Researcher: A tryptophan on a strand of the target marks this site, amid other aromatic rings and a pair of methionines. The target is a bacterial VOC domain-containing protein, and the binder is a nanobody.

Target sequence: MKEQKFGTIGWIDLSIPNAEEVKDFYAEVVGWKPEPVSMGDYNDYSMLADGEAKAGVCHKTGINSDIPSQWMIYINVEDLEKSLETVKAKGGKLLTEIKDMGAYGRTCYIQDPGGATCALFEPAS

Starting nanobody: QLQLVESGGGLVQAGGSMRLSCAASRNISDYLVGWHRQAPGKQRELVAKIEGDETDYADSVKGRFTISRDNTKNTVYLQMNSLKVEDTAVYYCAAVVPELFHAYWGQGTQVTVSS

In silico complex, binder last:
Amino acid sequence: MKEQKFGTIGWIDLSIPNAEEVKDFYAEVVGWKPEPVSMGDYNDYSMLADGEAKAGVCHKTGINSDIPSQWMIYINVEDLEKSLETVKAKGGKLLTEIKDMGAYGRTCYIQDPGGATCALFEPAS
Amino acid sequence: QLQLVESGGGLVQAGGSMRLSCAASRNISDYLVGWHRQAPGKQRELVAKIEGDETDYADSVKGRFTISRDNTKNTVYLQMNSLKVEDTAVYYCAAVVPELFHAYWGQGTQVTVSS
């Protein structure tokens, strides 16, 4: 049984055009060990500390080309559509369409009224 | 880029059986693979998923549908038995790249169950 705690940060990643250089940057700066994840003709990276994945460093390409180039936290929500309605009603905005992550769930990137960005993630049941 | 192509859909009588195939352009044995469906006017829903040796099913199809795979053919299957009219939908497969929240989708295949 998968434990899902709404309101918690479920994941952290970075989507950036020069992910090959940047994964090495963070390996040296914070001591993460990059573990390659094959995407076919290129790699994205799962960044490990003490053998555990702590963050992703991914290429900003394809369906993900519209994700802001910044560290992105994914905050778990129970009902993505309801949360997005509240975002709009409270002065925020959606930066992307809803992205369907298959069996993982669904996500949407937003900007809050203060101008900061994050992702809302609805885990699959 | 990973490409997924669904096949095997069509028209079937209620109570019948049908097997869908999701052929991948490369090895997906390490991916989380799911079958999803979208009925007219409804949201797409997860029907079945497989990761490694572990499978799981939506309550509405448990006992009637079986997900399986053949890694030598880079293909994931959905065996659908005891079909009901409410199973009518476009069926999609999706493969999720582990630990990166990245999904690849097929184009879908129509399944129509008539009474």

How do the two meet?

Modeller: Every structure here is a computed model, and every effect on binding is predicted from such models rather than measured. Numbering runs sequentially along each chain, without an antibody scheme. The binder's CDR3 loop reaches that tryptophan, Trp11, along with target Met39, Met101 and Tyr104. CDR1, CDR2 and the framework add contacts, mostly along the target stretch from Asp100 to Tyr104.

Researcher: What does Leu32Tyr do in the binder's CDR1?

Modeller: It is predicted to be deleterious relative to the start. Leucine rests against target Ala103 and Tyr104, whereas the mutant cannot be placed reliably on the target. A rigid ring with a polar tip may be a poor fit for this hydrophobic patch.

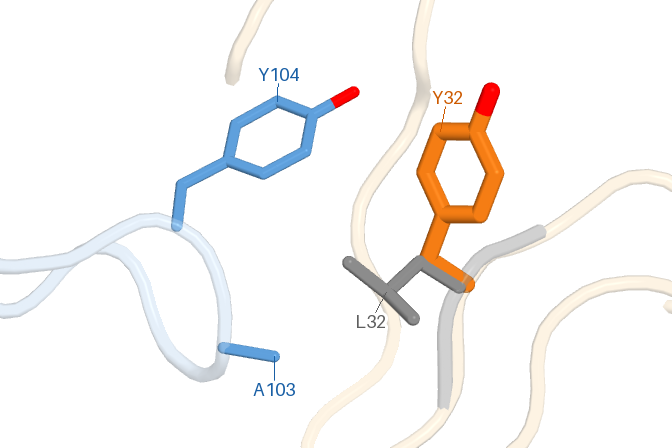
Binder Leu32Tyr beside target Ala103 and Tyr104, with the old side chain gray, the new one orange and target residues blue. Only one of the repeated predictions is pictured each time, with dashes for its possible hydrogen bonds; a bond that most other predictions lack is treated as absent in the text.

Researcher: And Phe101Leu, in CDR3?

Modeller: That mutation is predicted to be neutral, so phenylalanine stays. Its ring lies among target Trp11, Met101, Tyr104 and Phe121. Leucine trades target Met101 for Tyr74 and keeps the others, which suggests that this hydrophobic pocket does not require an aromatic occupant.

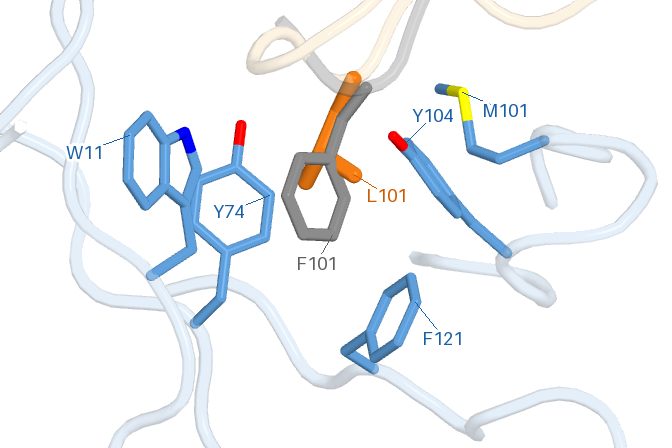
Binder Phe101Leu among target Trp11, Tyr74, Met101, Tyr104 and Phe121.

Researcher: How does Val96Arg fare, earlier in the same loop?

Modeller: It underperforms the starting design in silico. Valine sits against target Gly102 and Tyr104, and with arginine the binding arrangement is uncertain. A long, charged side chain is probably hard to accommodate where a compact, nonpolar one lies close to the target.

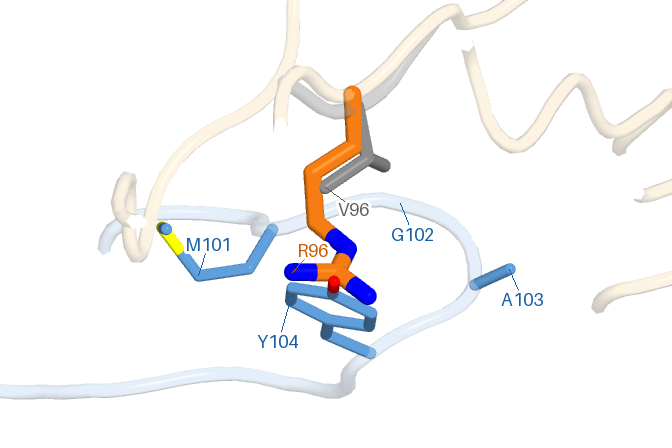
Binder Val96Arg with target Met101, Gly102, Ala103 and Tyr104.

Researcher: What about reversing a charge in CDR2 with Lys49Glu?

Modeller: The reversal is predicted to be deleterious. Lysine leans on target Ala103, and the glutamate mutant has no dependable placement. The lysine has no modelled salt bridge to the target, so the contacts do not establish charge as the cause. Losing its long hydrocarbon stem could also matter.

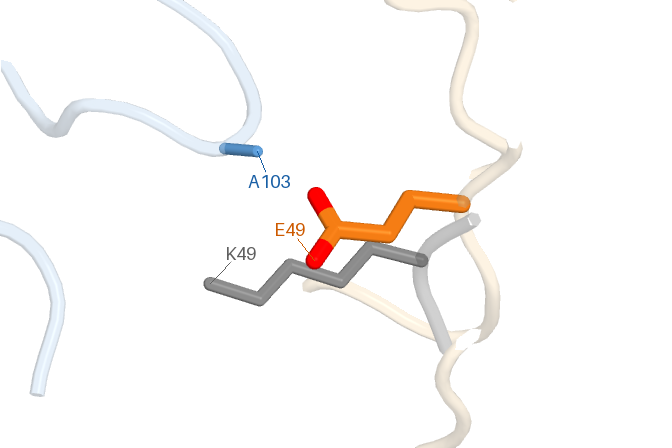
Binder Lys49Glu next to target Ala103.

Researcher: Back in CDR1, what happens with Leu32Ile?

Modeller: The mutant is level with the start in silico, and leucine is retained. Isoleucine still touches target Tyr104, though no longer Ala103. An aliphatic side chain of the same size seems adequate despite its different branching.

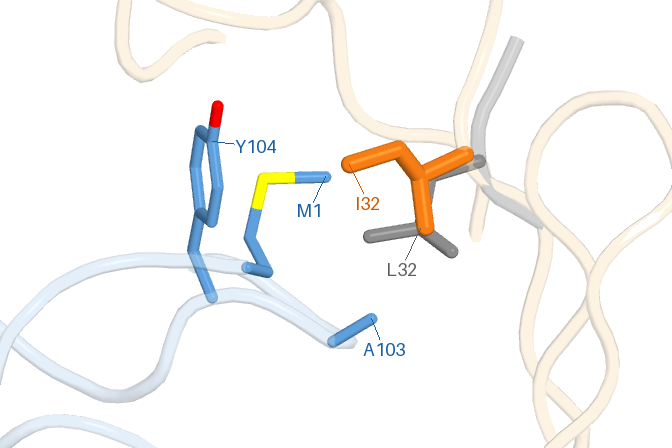
Binder Leu32Ile with target Met1, Ala103 and Tyr104.

Researcher: What is the effect of Ala103Leu in the binder's CDR3?

Modeller: It is predicted to be deleterious. The alanine methyl group meets target Met101, but the leucine mutant yields no trustworthy complex. Leucine is chemically compatible with methionine, so lack of room is a plausible explanation.

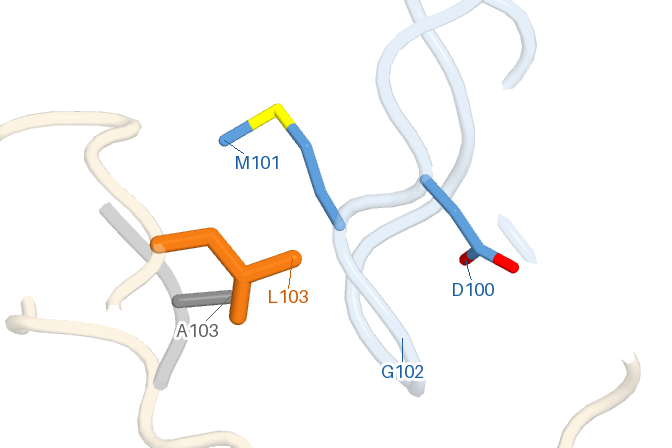
Binder Ala103Leu beside target Asp100, Met101 and Gly102.

Researcher: And going smaller at that position, with Ala103Gly?

Modeller: Glycine also underperforms alanine in silico, and its position on the target is unresolved. It removes the methyl that touches target Met101 and gives the backbone more freedom. Either change could unsettle the loop.

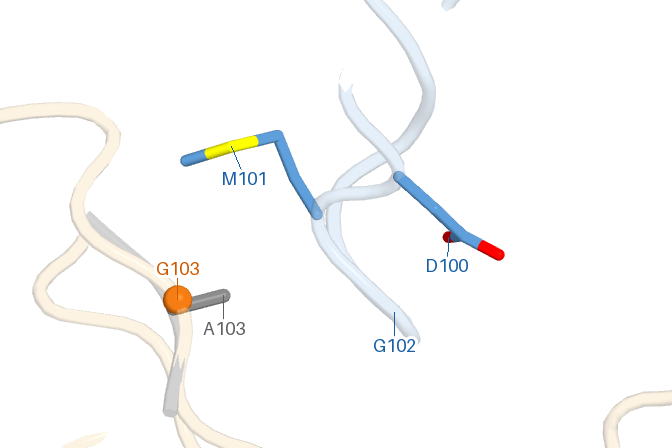
Binder Ala103Gly beside target Asp100, Met101 and Gly102.

Researcher: What does Ala103Glu give?

Modeller: Another mutant that underperforms in silico, again without a reliable bound structure. It would bring a larger, negative side chain toward nonpolar target Met101 and acidic Asp100. Taken together, these substitutions suggest that a small, nonpolar side chain suits the position, and alanine stays.

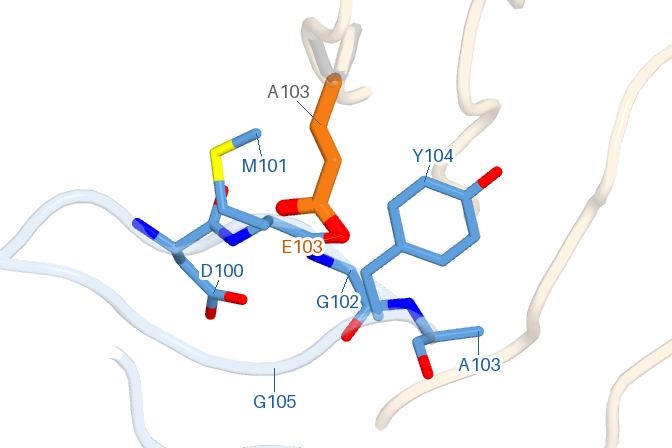
Binder Ala103Glu with the target stretch from Asp100 to Gly105.

Researcher: How does the binder respond to Phe101Pro?

Modeller: Proline is predicted to be deleterious. Phenylalanine reaches target Trp11, Met101, Tyr104 and Phe121, while the mutant's contacts cannot be assigned with confidence. Proline is shorter than either phenylalanine or leucine and constrains the backbone, so it may underfill the pocket or distort CDR3.

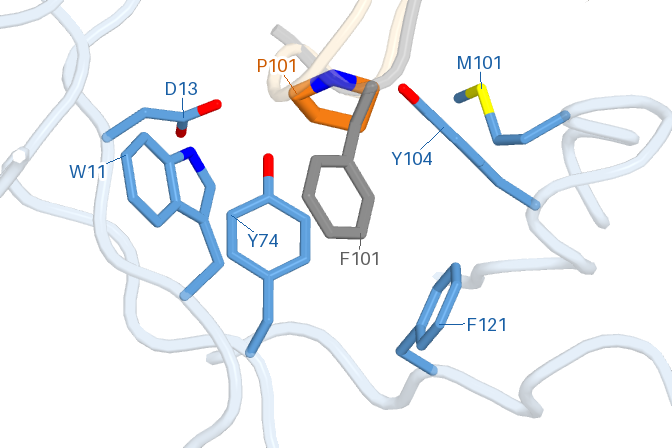
Binder Phe101Pro among target Trp11, Asp13, Tyr74, Met101, Tyr104 and Phe121.

Researcher: What about Leu32Gln in CDR1?

Modeller: In silico, it underperforms the start. No well-defined arrangement replaces leucine's contacts with target Ala103 and Tyr104. Glutamine is roughly similar in size but ends in a polar amide, so the contrast with isoleucine points to a preference for hydrocarbon here.

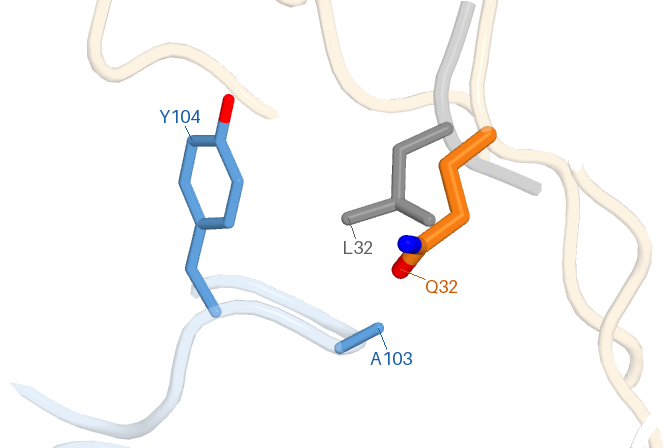
Binder Leu32Gln beside target Ala103 and Tyr104.

Researcher: The binder has its own Tyr104, at the end of CDR3. How does Tyr104Leu do?

Modeller: The mutation is predicted to be deleterious. This tyrosine lies against target Met39, and with leucine the model does not settle on a clear complex. Methionine often packs well on an aromatic face, which leucine cannot offer, and that may account for the difference.

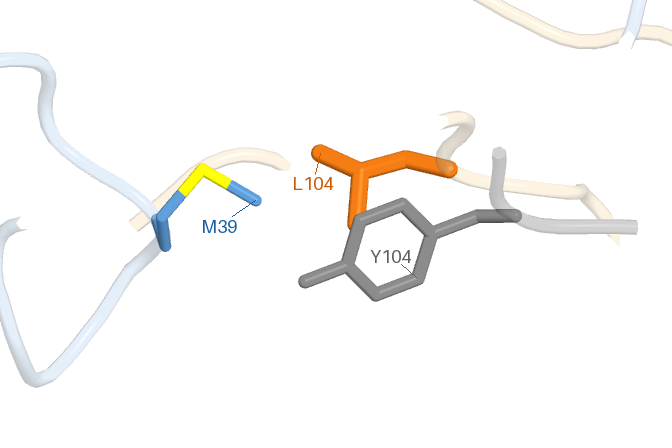
Binder Tyr104Leu next to target Met39.

Researcher: And His102Lys, also in CDR3?

Modeller: It outperforms the start by a large margin in silico and becomes the best design so far. Histidine touches target Met39 and hydrogen bonds to Asn64. Lysine stays in contact with both, forms a salt bridge with target Asp44, and hydrogen bonds to target Tyr42 and the backbone of His59. Its flexible stem appears to deliver a positive charge to a group of oxygen atoms that histidine does not engage. Elsewhere, binder Glu99 gains a backbone hydrogen bond to target Trp11, and binder Val96 loses contact with target Gly102.

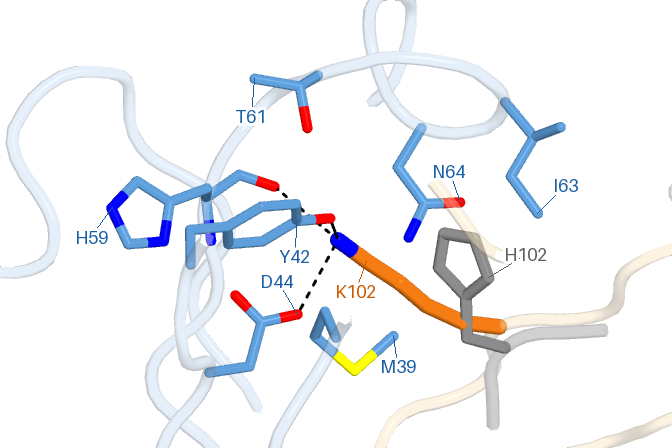
Binder His102Lys with target Met39, Tyr42, Asp44, His59, Thr61, Ile63 and Asn64.

Researcher: With Lys102 carried forward, what does Phe101Met do?

Modeller: It is predicted to be beneficial and is kept. In this background phenylalanine contacts target Trp11, Tyr74, Met101, Tyr104 and Phe121. Methionine retains them all and adds a hydrogen bond from its backbone to target Asn64. A flexible side chain may fill the pocket while letting the loop settle differently. Binder Val96 also gains contact with target Met101, although binder Lys102 gives up target Met39 and its bond to the His59 backbone.

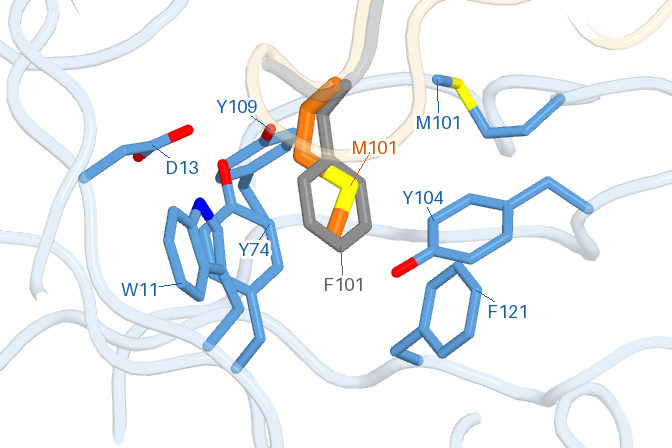
Binder Phe101Met among target Trp11, Asp13, Tyr74, Met101, Tyr104, Tyr109 and Phe121.

Researcher: How does binder Tyr104Phe compare with that design?

Modeller: It comes out neutral in the predictions, so tyrosine remains. The tyrosine now touches target Met39 and Ile63. Phenylalanine keeps only Met39, while binder Lys102 picks up target Asn64. Set beside the leucine mutant, this suggests that the ring matters more than its hydroxyl.

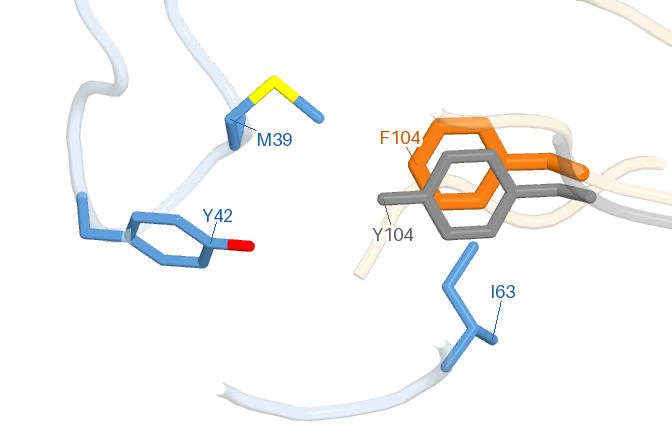
Binder Tyr104Phe with target Met39, Tyr42 and Ile63.

Researcher: What comes of Val33Ile in CDR1?

Modeller: No appreciable change is predicted, and the mutation is not carried forward. Neither side chain makes a lasting contact with the target, which may be why the extra carbon matters so little.

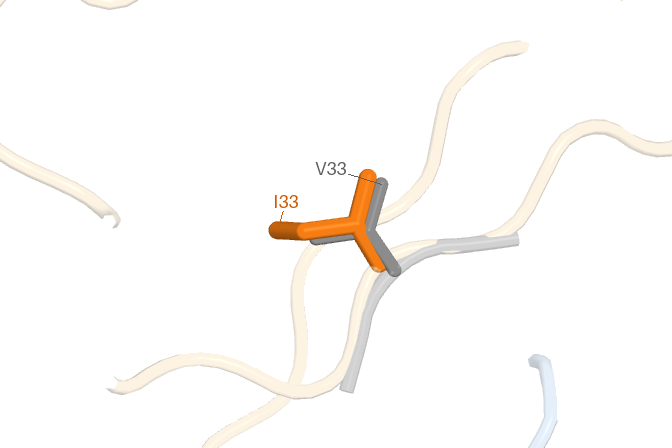
Binder Val33Ile, with no target residue near enough to be drawn.

Researcher: And Val97Tyr in CDR3?

Modeller: This mutant outperforms the best design so far in silico and replaces it. Valine only grazes target Val37, whereas tyrosine packs against it, plausibly because the ring spans a gap. Binder Met101 gains target Thr107, and binder Lys102 regains target Met39 but loses its hydrogen bond to Tyr42. Binder Arg26 loses its contact with target Gly40 and its bond to the Met39 backbone. The predicted benefit may therefore reflect a wider adjustment as well as the new ring contact.

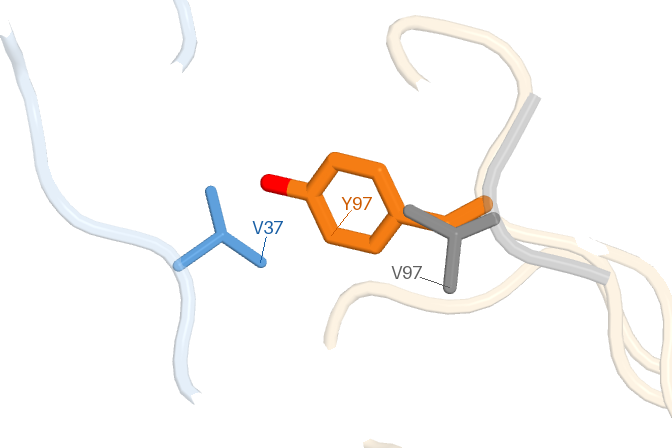
Binder Val97Tyr next to target Val37.

Researcher: The binder now carries Tyr97, Met101 and Lys102. What happens with Leu100Tyr in the same loop?

Modeller: That is predicted to be deleterious, so leucine stays. Tyrosine keeps leucine's contacts with target Val37, Asp44 and Cys58 and adds Met39. Binder Tyr97 also reaches target Met39, and binder Arg26 shifts from the target's Ser38 backbone to Met39 and Gly40. However, binder Glu99 loses its hydrogen bond to target Ser46, and binder Met101 loses target Thr107. The larger ring may displace its neighbours, so added contacts need not mean a better fit.

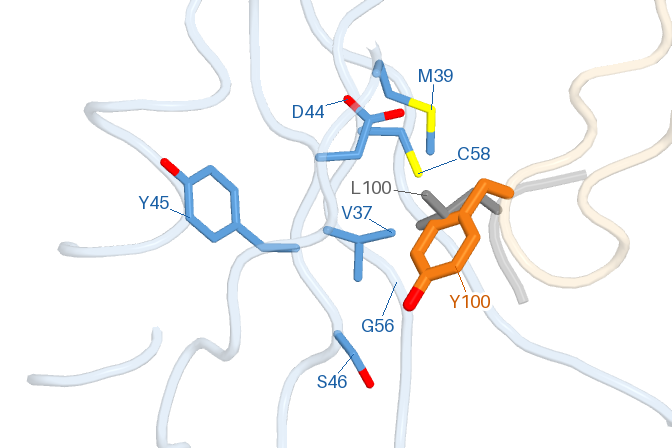
Binder Leu100Tyr among target Val37, Met39, Asp44, Tyr45, Ser46, Gly56 and Cys58.

Researcher: What does Tyr31Phe do in CDR1?

Modeller: It underperforms the best design so far in silico. Tyrosine lightly brushes target Ser38 and Met39, and phenylalanine brushes only Met39, while binder Lys102 recovers its hydrogen bond to target Tyr42. These contacts do not explain the result.

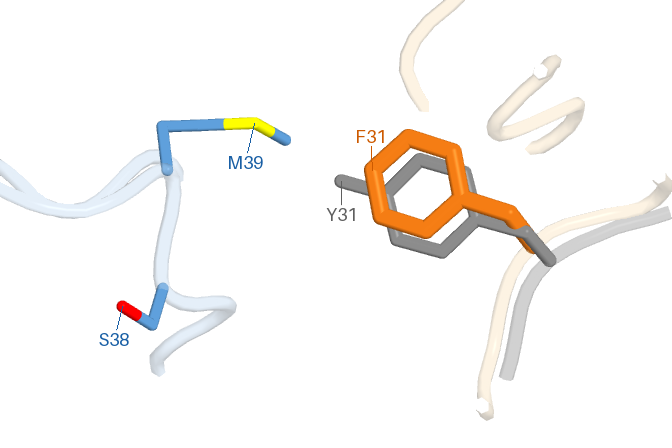
Binder Tyr31Phe beside target Ser38 and Met39.

Researcher: And Leu32Val, at the neighbouring binder position?

Modeller: Valine is predicted to be deleterious. Where leucine packs against target Ala103 and Tyr104, valine scarcely reaches Ala103, and binder Glu99 loses its hydrogen bond to target Ser46. Valine is probably too short to hold the contact with target Tyr104 that leucine and isoleucine share.

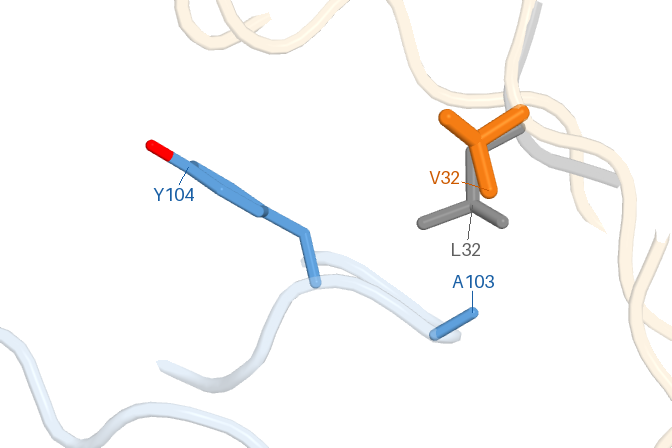
Binder Leu32Val beside target Ala103 and Tyr104.

Researcher: Which design is best overall?

Modeller: The one combining Val97Tyr, Phe101Met and His102Lys. It far outperforms the start in silico, and its interface is modelled with confidence.

Final nanobody: QLQLVESGGGLVQAGGSMRLSCAASRNISDYLVGWHRQAPGKQRELVAKIEGDETDYADSVKGRFTISRDNTKNTVYLQMNSLKVEDTAVYYCAAVYPELMKAYWGQGTQVTVSS

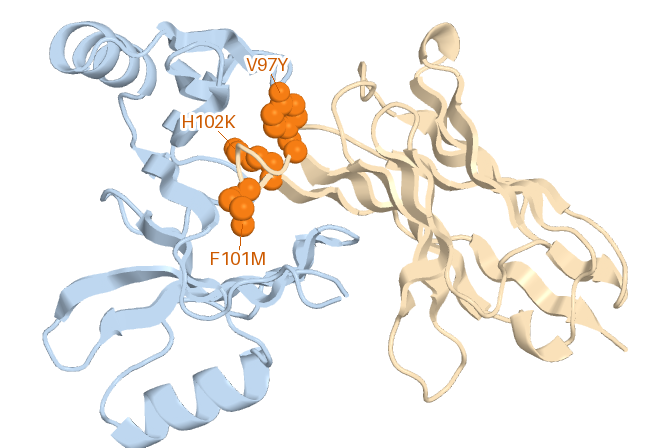
The whole final complex, with the target pale blue, the binder pale orange and the side chains changed by Val97Tyr, Phe101Met and His102Lys as orange spheres.

Researcher: What does this target want from a binder?

Modeller: The predictions favor a CDR3 that combines a well-placed positive charge with closely fitted hydrophobic side chains. Lysine at binder position 102 gives the largest predicted gain and pairs with target Asp44. Position 101 needs a sizeable hydrophobic residue, preferably methionine, for the pocket around target Tyr74, Tyr104 and Phe121. Tyrosine at binder position 97 and leucine at 100 cover target Val37, while an aromatic ring at binder position 104 suits target Met39.

Around that core, the predictions favor keeping binder Val96 and Ala103 small and nonpolar, with leucine or isoleucine at 32, and retaining Tyr31 and Lys49. In the final model, binder Glu99 hydrogen bonds to target Trp11 and Ser46, and framework Arg44 and Trp105 engage target Asp100, although no mutant tests those binder residues directly.

The binder changes to avoid, on these predictions, are arginine at 96, glutamate at 49, tyrosine at 100, proline at 101, either glycine or added bulk at 103, loss of the ring at 104, and a shorter, polar or bulkier residue at 32.